Researcher: How does an antibody grip a site where an exposed, partly greasy loop runs between helices bearing both aromatic and charged side chains? The target is an XRE family transcriptional regulator from Cytophagales, possibly just one domain of it.

Target: MQIQNRPPVKRLIDRFEAETMLVFKPSRNFYQDTGINRIRFAKLSNGEKQPTLEEANKLTTFFNRFFPASLKDLLN

Starting antibody Fv: VH: QVQLVESGGGLVKPGGSLRLSCAASGFTFSDNFMNWVRQAPGKGLEWVGRIMNKARSYTTDHAAPVKGRFAISRDDSENTLYLQMNSLKTEDTAVYYCTTSNGRHPLDFEPGFAVWGQGTMVTVSS VL: DIQMTQSPSSLSASVGDRVTITCRAGQSIKTLLNWYQQKPGKAPKLLIYAASNLESGVPSRFSGSGSGTDFTLTISSLQREDFATYYCQQALPPASFGGGTKVEIK

Predicted complex (target, then binder):
Amino acid sequence: MQIQNRPPVKRLIDRFEAETMLVFKPSRNFYQDTGINRIRFAKLSNGEKQPTLEEANKLTTFFNRFFPASLKDLLN
Amino acid sequence: QVQLVESGGGLVKPGGSLRLSCAASGFTFSDNFMNWVRQAPGKGLEWVGRIMNKARSYTTDHAAPVKGRFAISRDDSENTLYLQMNSLKTEDTAVYYCTTSNGRHPLDFEPGFAVWGQGTMVTVSS
Amino acid sequence: DIQMTQSPSSLSASVGDRVTITCRAGQSIKTLLNWYQQKPGKAPKLLIYAASNLESGVPSRFSGSGSGTDFTLTISSLQREDFATYYCQQALPPASFGGGTKVEIK
């Protein structure tokens, strides 16, 4: 898998795990906080769908609790 | 029951090599990042390195003092973590622990090191 | 590498005392700070993860607080089994531990 071909949400998860010593495991709280249900999140992660601006903001807010994440990471 | 058991420690001369093993049971070893932490006698804890899971291509990180001399590997089919130590120095003398998260936290990530082995002693002395 | 400054390095206390241990990171680690207890001859035991979350099976007299660079572990009423060395640990790679705080019987 080529890095530039990975979906934006997948790249953000990859960055989280690389920049922390943590394994990302989305929980009920993640889905509630982001407003993104499990099925929708799976589609965003595999690139089947693109995040909306609202979803990108929610995801950025969540991950920025742990490392510097920006909206730009999800739009490129 | 969740368990990590280190083995392979012993006495070795400076410049020598040693391979440590860490046998895991009671959890899904293949999903976890695995870590080595050491503690010199009477001293504090020092992180040695980690190895990520298959989804992250088994990428490894090492602390600066051991980079280039130590190599971390894993065999997911045998639930075993390894530490290959080369070019050993007297300052590598320590108890070596393997450690990981237990994967059962309510958070959206596996947090700190919840599972530890008992440690295996490595003594580097002439 | 992120320096972790833990204080005090040791303290003497009696059963029932309130004990406070601090840890300062050389730069912001947000909430990525863990606390461990270690007794002689034993592996460390995780107490608090992500600054303020109590690990399962850990007594509620232990609590953690802080974010950014300044973190605190509090034992509200010290028990006989709490005499040990305590370490903070930041989880950004490369991970690093504070120097430890030995809590001794008075």

Modeller: It has to cover nonpolar surface while giving polar groups partners in place of water. The structures here are computed rather than measured, as is every verdict on whether binding rises, falls or holds. Numbering runs sequentially along each chain, without an antibody numbering scheme.

Researcher: What does heavy R56Q/L107I/F109L do?

Modeller: Heavy R56, in CDR-H2, forms salt bridges with target D14 and E17. In CDR-H3, L107 grazes target K25 and S27, while F109 rests against target F16, L22 and F66. The mutant is predicted to bind worse, with no reliable placement. Losing the charge or the ring could be responsible.

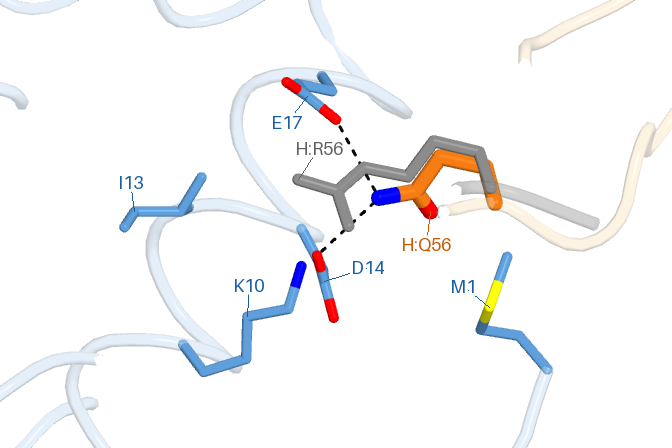
Heavy R56Q near target D14 and E17, with the old side chain gray, the new one orange and target residues blue. Dashes in these pictures mark polar contacts in a single prediction; the description keeps to bonds found in a majority of the models.

Researcher: And heavy R56S/S101V/E110L?

Modeller: Besides R56, this changes two CDR-H3 residues. S101 has no lasting contact, while E110 pairs backbones with target V23 and forms a salt bridge with target K25. The modelled interaction gets weaker and the pose is uncertain. All the mutations arrive together, so none can be singled out.

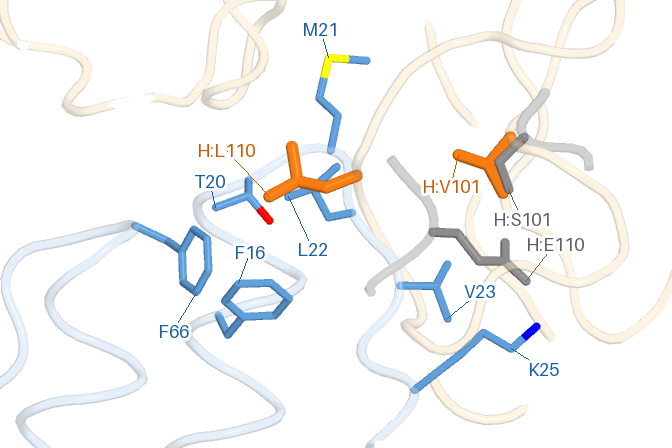
Heavy E110L and S101V, overlaid on the earlier pose, with target V23 and K25.

Researcher: What about heavy P106L/F113V with light A95I?

Modeller: Heavy P106 brushes target S27 and N29. Heavy F113 skims target M21, against which light A95 packs. Predicted binding is worse, without a dependable pose. Loop shape or crowding around the methionine may matter.

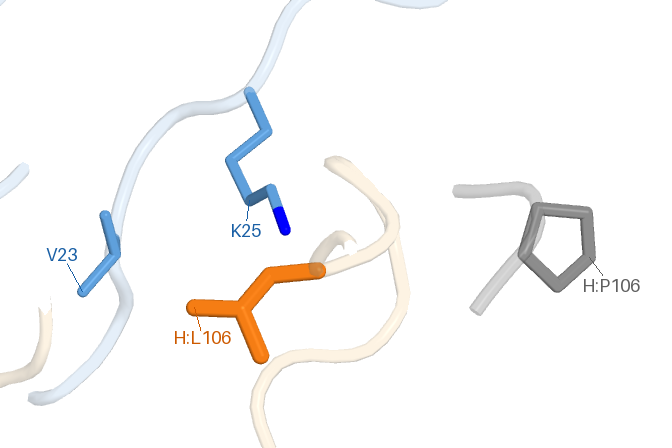
Heavy P106L, overlaid on the earlier pose, with target V23 and K25.

Researcher: How does heavy F33Y/M52S/F109G fare?

Modeller: Heavy F33, in CDR-H1, lies against target E17, L22 and V23. M52 hardly reaches target E17 and A18, and F109 fills its hydrophobic patch. This mutant is predicted to bind worse and has no trustworthy placement. Glycine would leave that patch empty, a plausible but unisolated cause.

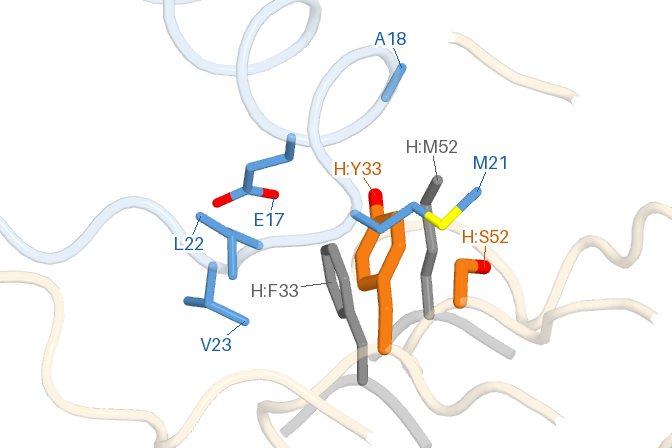
Heavy F33Y and M52S near target E17, A18, L22 and V23.

Researcher: What happens with light A91E?

Modeller: Light A91, in CDR-L3, makes a backbone hydrogen bond with target M21. The modelled interaction gets much stronger, and this becomes the running best. Glutamate keeps the bond and adds packing on M21, perhaps through its methylene groups. Heavy F33 also reaches M21 and heavy N32 hydrogen-bonds to target K25, although heavy E110 lets go of target V23.

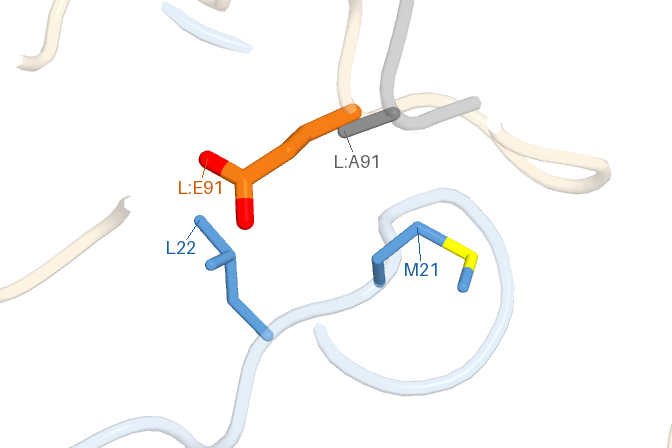
Light A91E beside target M21 and L22.

Researcher: On that background, heavy R50H/L107I/F109I?

Modeller: Heavy R50, in CDR-H2, hydrogen-bonds to the target T20 backbone and lies against target M21. L107 is peripheral, and F109 still meets target F16, L22 and F66. Predicted binding is far worse, with no settled pose. Histidine lacks arginine's reach and isoleucine lacks a flat ring, so either could contribute.

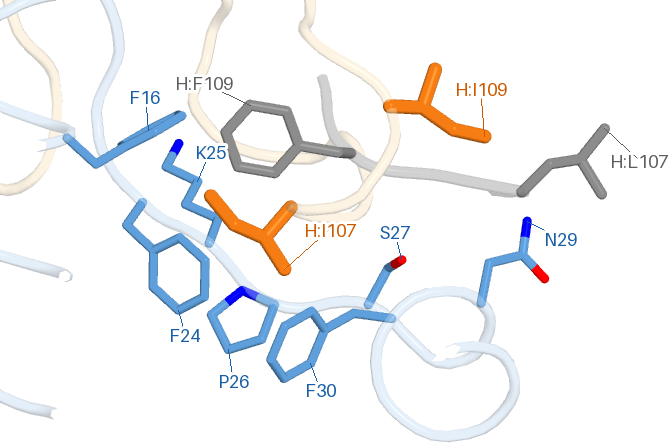
Heavy L107I and F109I, overlaid on the earlier pose, near target F16, F24 and S27.

Researcher: What about heavy E110T?

Modeller: In the running best, heavy E110 only grazes target K25. The mutant is predicted to bind better and is carried forward. Threonine restores backbone pairing with target V23, adds another hydrogen bond to that backbone and packs against K25. Heavy H105 also engages K25, while heavy N32 and light K30 each lose a hydrogen bond. A short hydroxyl side chain seems suited to this exposed backbone.

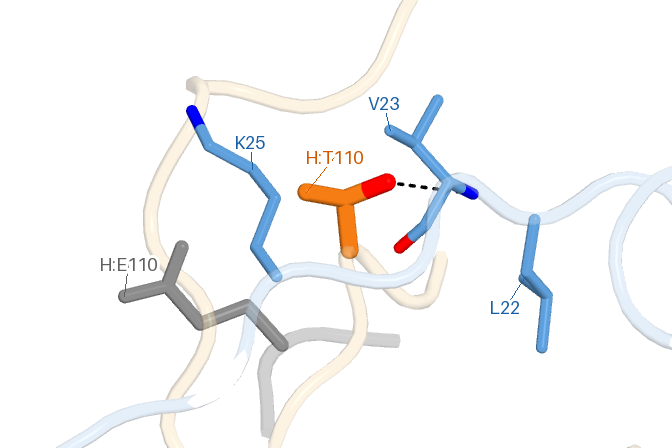
Heavy E110T alongside target L22, V23 and K25.

Researcher: And its neighbour, heavy P111Y?

Modeller: Heavy P111 makes glancing contact with target L22. The modelled interaction gets weaker. Tyrosine scarcely reaches L22 either, and light L32 loses its packing there, as does heavy H105 on target S27. Heavy D108 gains hydrogen bonds to target N29 and F30, so the contacts give no clear explanation.

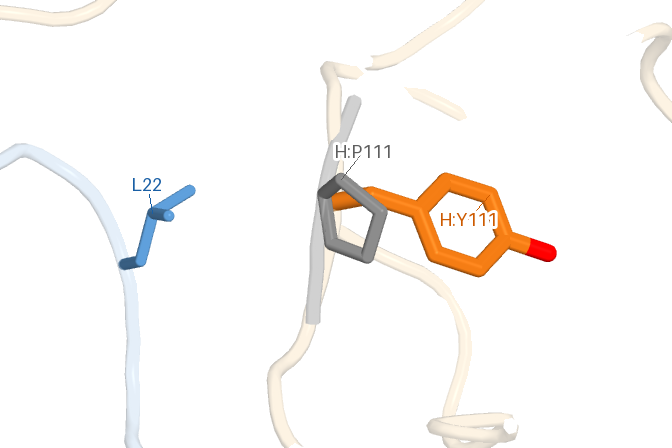
Heavy P111Y near target L22.

Researcher: What does light L32I do?

Modeller: Light L32, in CDR-L1, nestles against target T20, L22 and F66. The mutant is predicted to bind far worse and cannot be placed reliably. Isoleucine is equally large but branches nearer the backbone, suggesting that shape matters here.

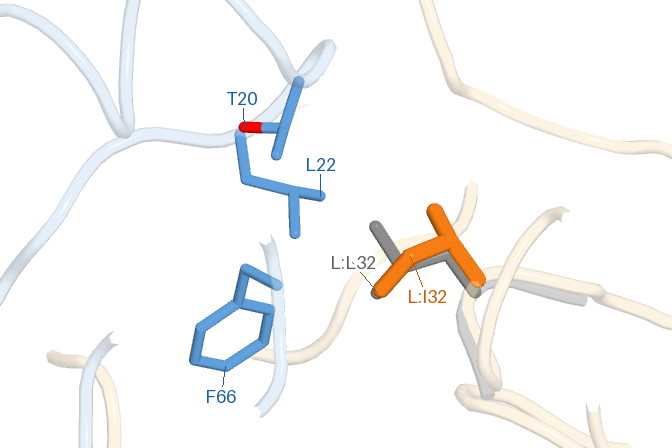
Light L32I, overlaid on the earlier pose, with target T20, L22 and F66.

Researcher: And heavy L107T?

Modeller: Heavy L107 now just brushes target F62. Predicted binding is worse. Threonine skims target K25 and S27, and heavy H105 loses its hold on both. That may outweigh the hydrogen bonds gained by heavy D108 and light K30.

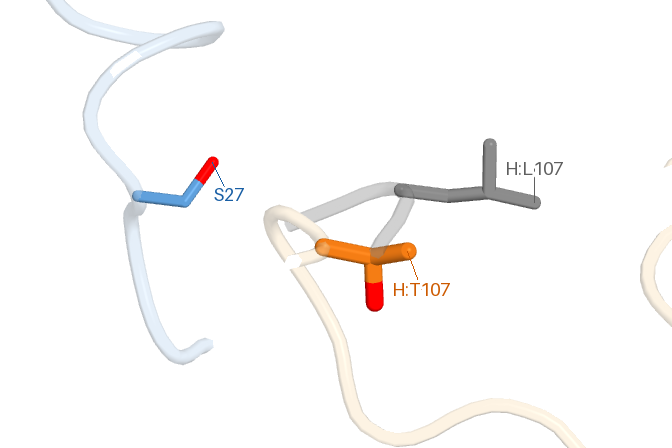
Heavy L107T near target S27.

Researcher: What about heavy F33W/P111Y with light L92F?

Modeller: Heavy F33 covers target E17, M21, L22 and V23, heavy P111 grazes L22, and light L92 rests on target T20. The modelled interaction gets stronger, giving a new running best. Tryptophan keeps the same partners, tyrosine now packs on L22, and phenylalanine additionally reaches target F67. Heavy D108 gains bonds to target N29 and F30. Broader aromatic coverage may help, but credit belongs to the set, since P111Y alone was unfavorable.

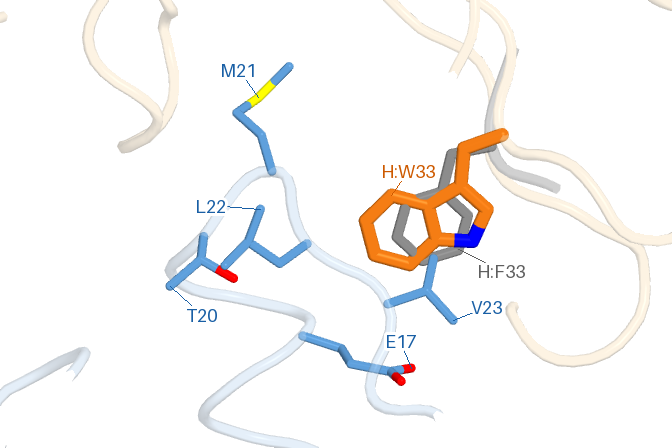
Heavy F33W against target E17, M21, L22 and V23.

Researcher: From there, light P93L?

Modeller: Light P93 lies against target E19, T20 and M21. Predicted binding is about the same, so proline stays. Leucine frees a backbone NH and gains a backbone bond to E19, but it loses M21 packing, as do heavy W33 and R50. Gains and losses apparently cancel.

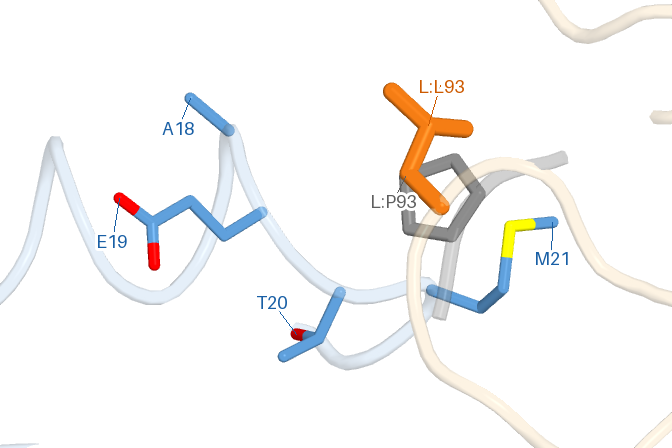
Light P93L beside target E19, T20 and M21.

Researcher: What does heavy L107T do in this setting?

Modeller: Heavy L107 still only skims target F62. The modelled interaction is essentially unchanged, and leucine is retained. Threonine again grazes target K25 and S27. Heavy H105 loses its bond to K25 but keeps its packing, possibly explaining the milder result.

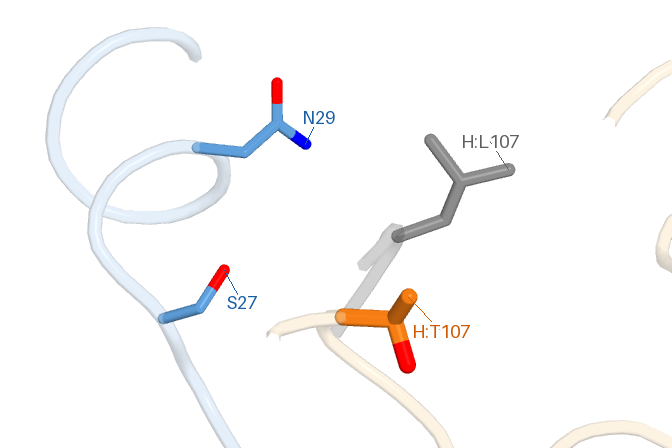
Heavy L107T near target S27 and N29.

Researcher: And heavy R56N?

Modeller: Heavy R56 packs and forms salt bridges with target D14 and E17, despite the like charge of target K10 nearby. The mutant is predicted to bind far worse, leaving no credible pose. Short, neutral asparagine presumably cannot serve that acidic pair, which also fits the earlier glutamine and serine mutants.

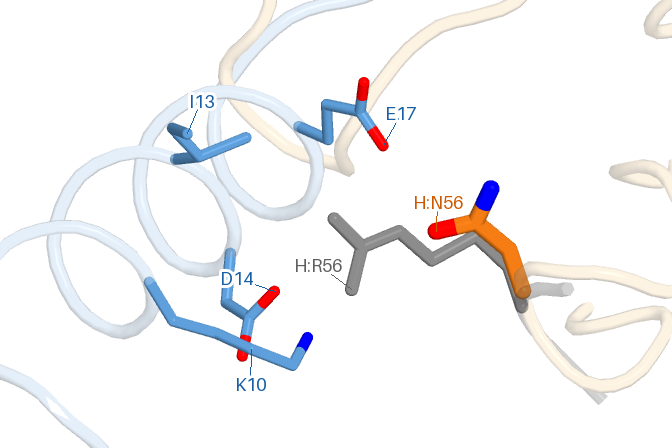
Heavy R56N, overlaid on the earlier pose, with target K10, D14 and E17.

Researcher: What about heavy Y111R?

Modeller: Heavy Y111 packs against target L22. The modelled interaction gets much weaker. Arginine finds no stable contact, heavy D108 loses target N29, and light F92 loses target F67. A charge probably suits this greasy spot poorly.

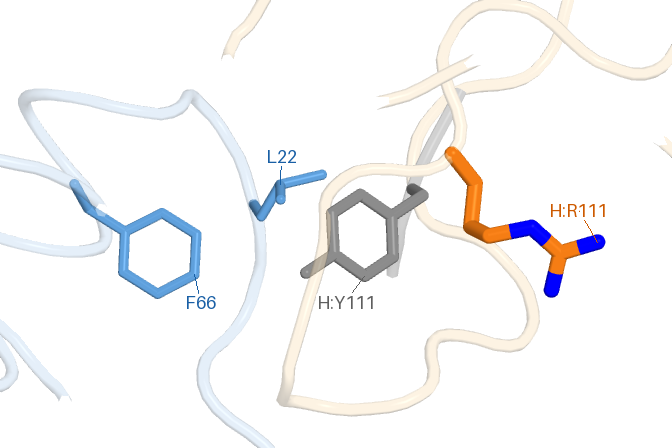
Heavy Y111R near target L22 and F66.

Researcher: Which design comes out best overall?

Modeller: The one carrying heavy F33W/E110T/P111Y and light A91E/L92F. It has a confidently modelled interface and is predicted to bind far better than the start.

Final sequence: VH: QVQLVESGGGLVKPGGSLRLSCAASGFTFSDNWMNWVRQAPGKGLEWVGRIMNKARSYTTDHAAPVKGRFAISRDDSENTLYLQMNSLKTEDTAVYYCTTSNGRHPLDFTYGFAVWGQGTMVTVSS VL: DIQMTQSPSSLSASVGDRVTITCRAGQSIKTLLNWYQQKPGKAPKLLIYAASNLESGVPSRFSGSGSGTDFTLTISSLQREDFATYYCQQEFPPASFGGGTKVEIK

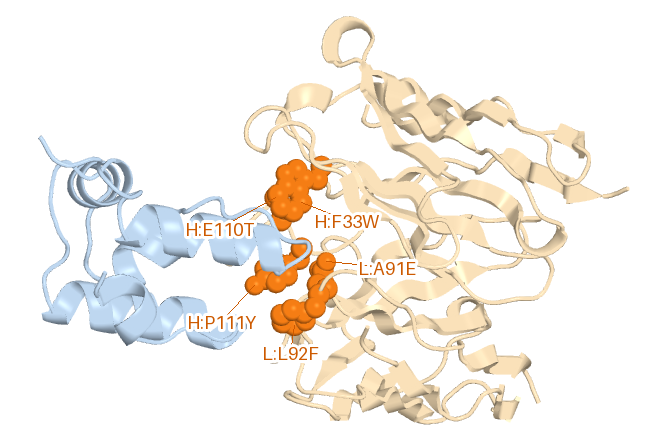
The final complex, with the target pale blue, the binder pale orange and changed side chains as orange spheres.

Researcher: So what does this target want?

Modeller: The predictions favor covering the target loop from T20 to K25 while hydrogen-bonding to its backbone, with glutamate at light 91 and threonine at heavy 110. They favor arginine at heavy 56 for the acidic pair and leucine at light 32 against target L22 and F66. Aromatics at heavy 33, heavy 111 and light 92 are favored as a group. Heavy F109 in the aromatic patch and heavy R50 look worth keeping, though neither is changed alone, as does the untested hydrogen-bonding hub heavy D108. The predictions argue against shorter neutral residues at heavy 56, isoleucine at light 32 and arginine at heavy 111.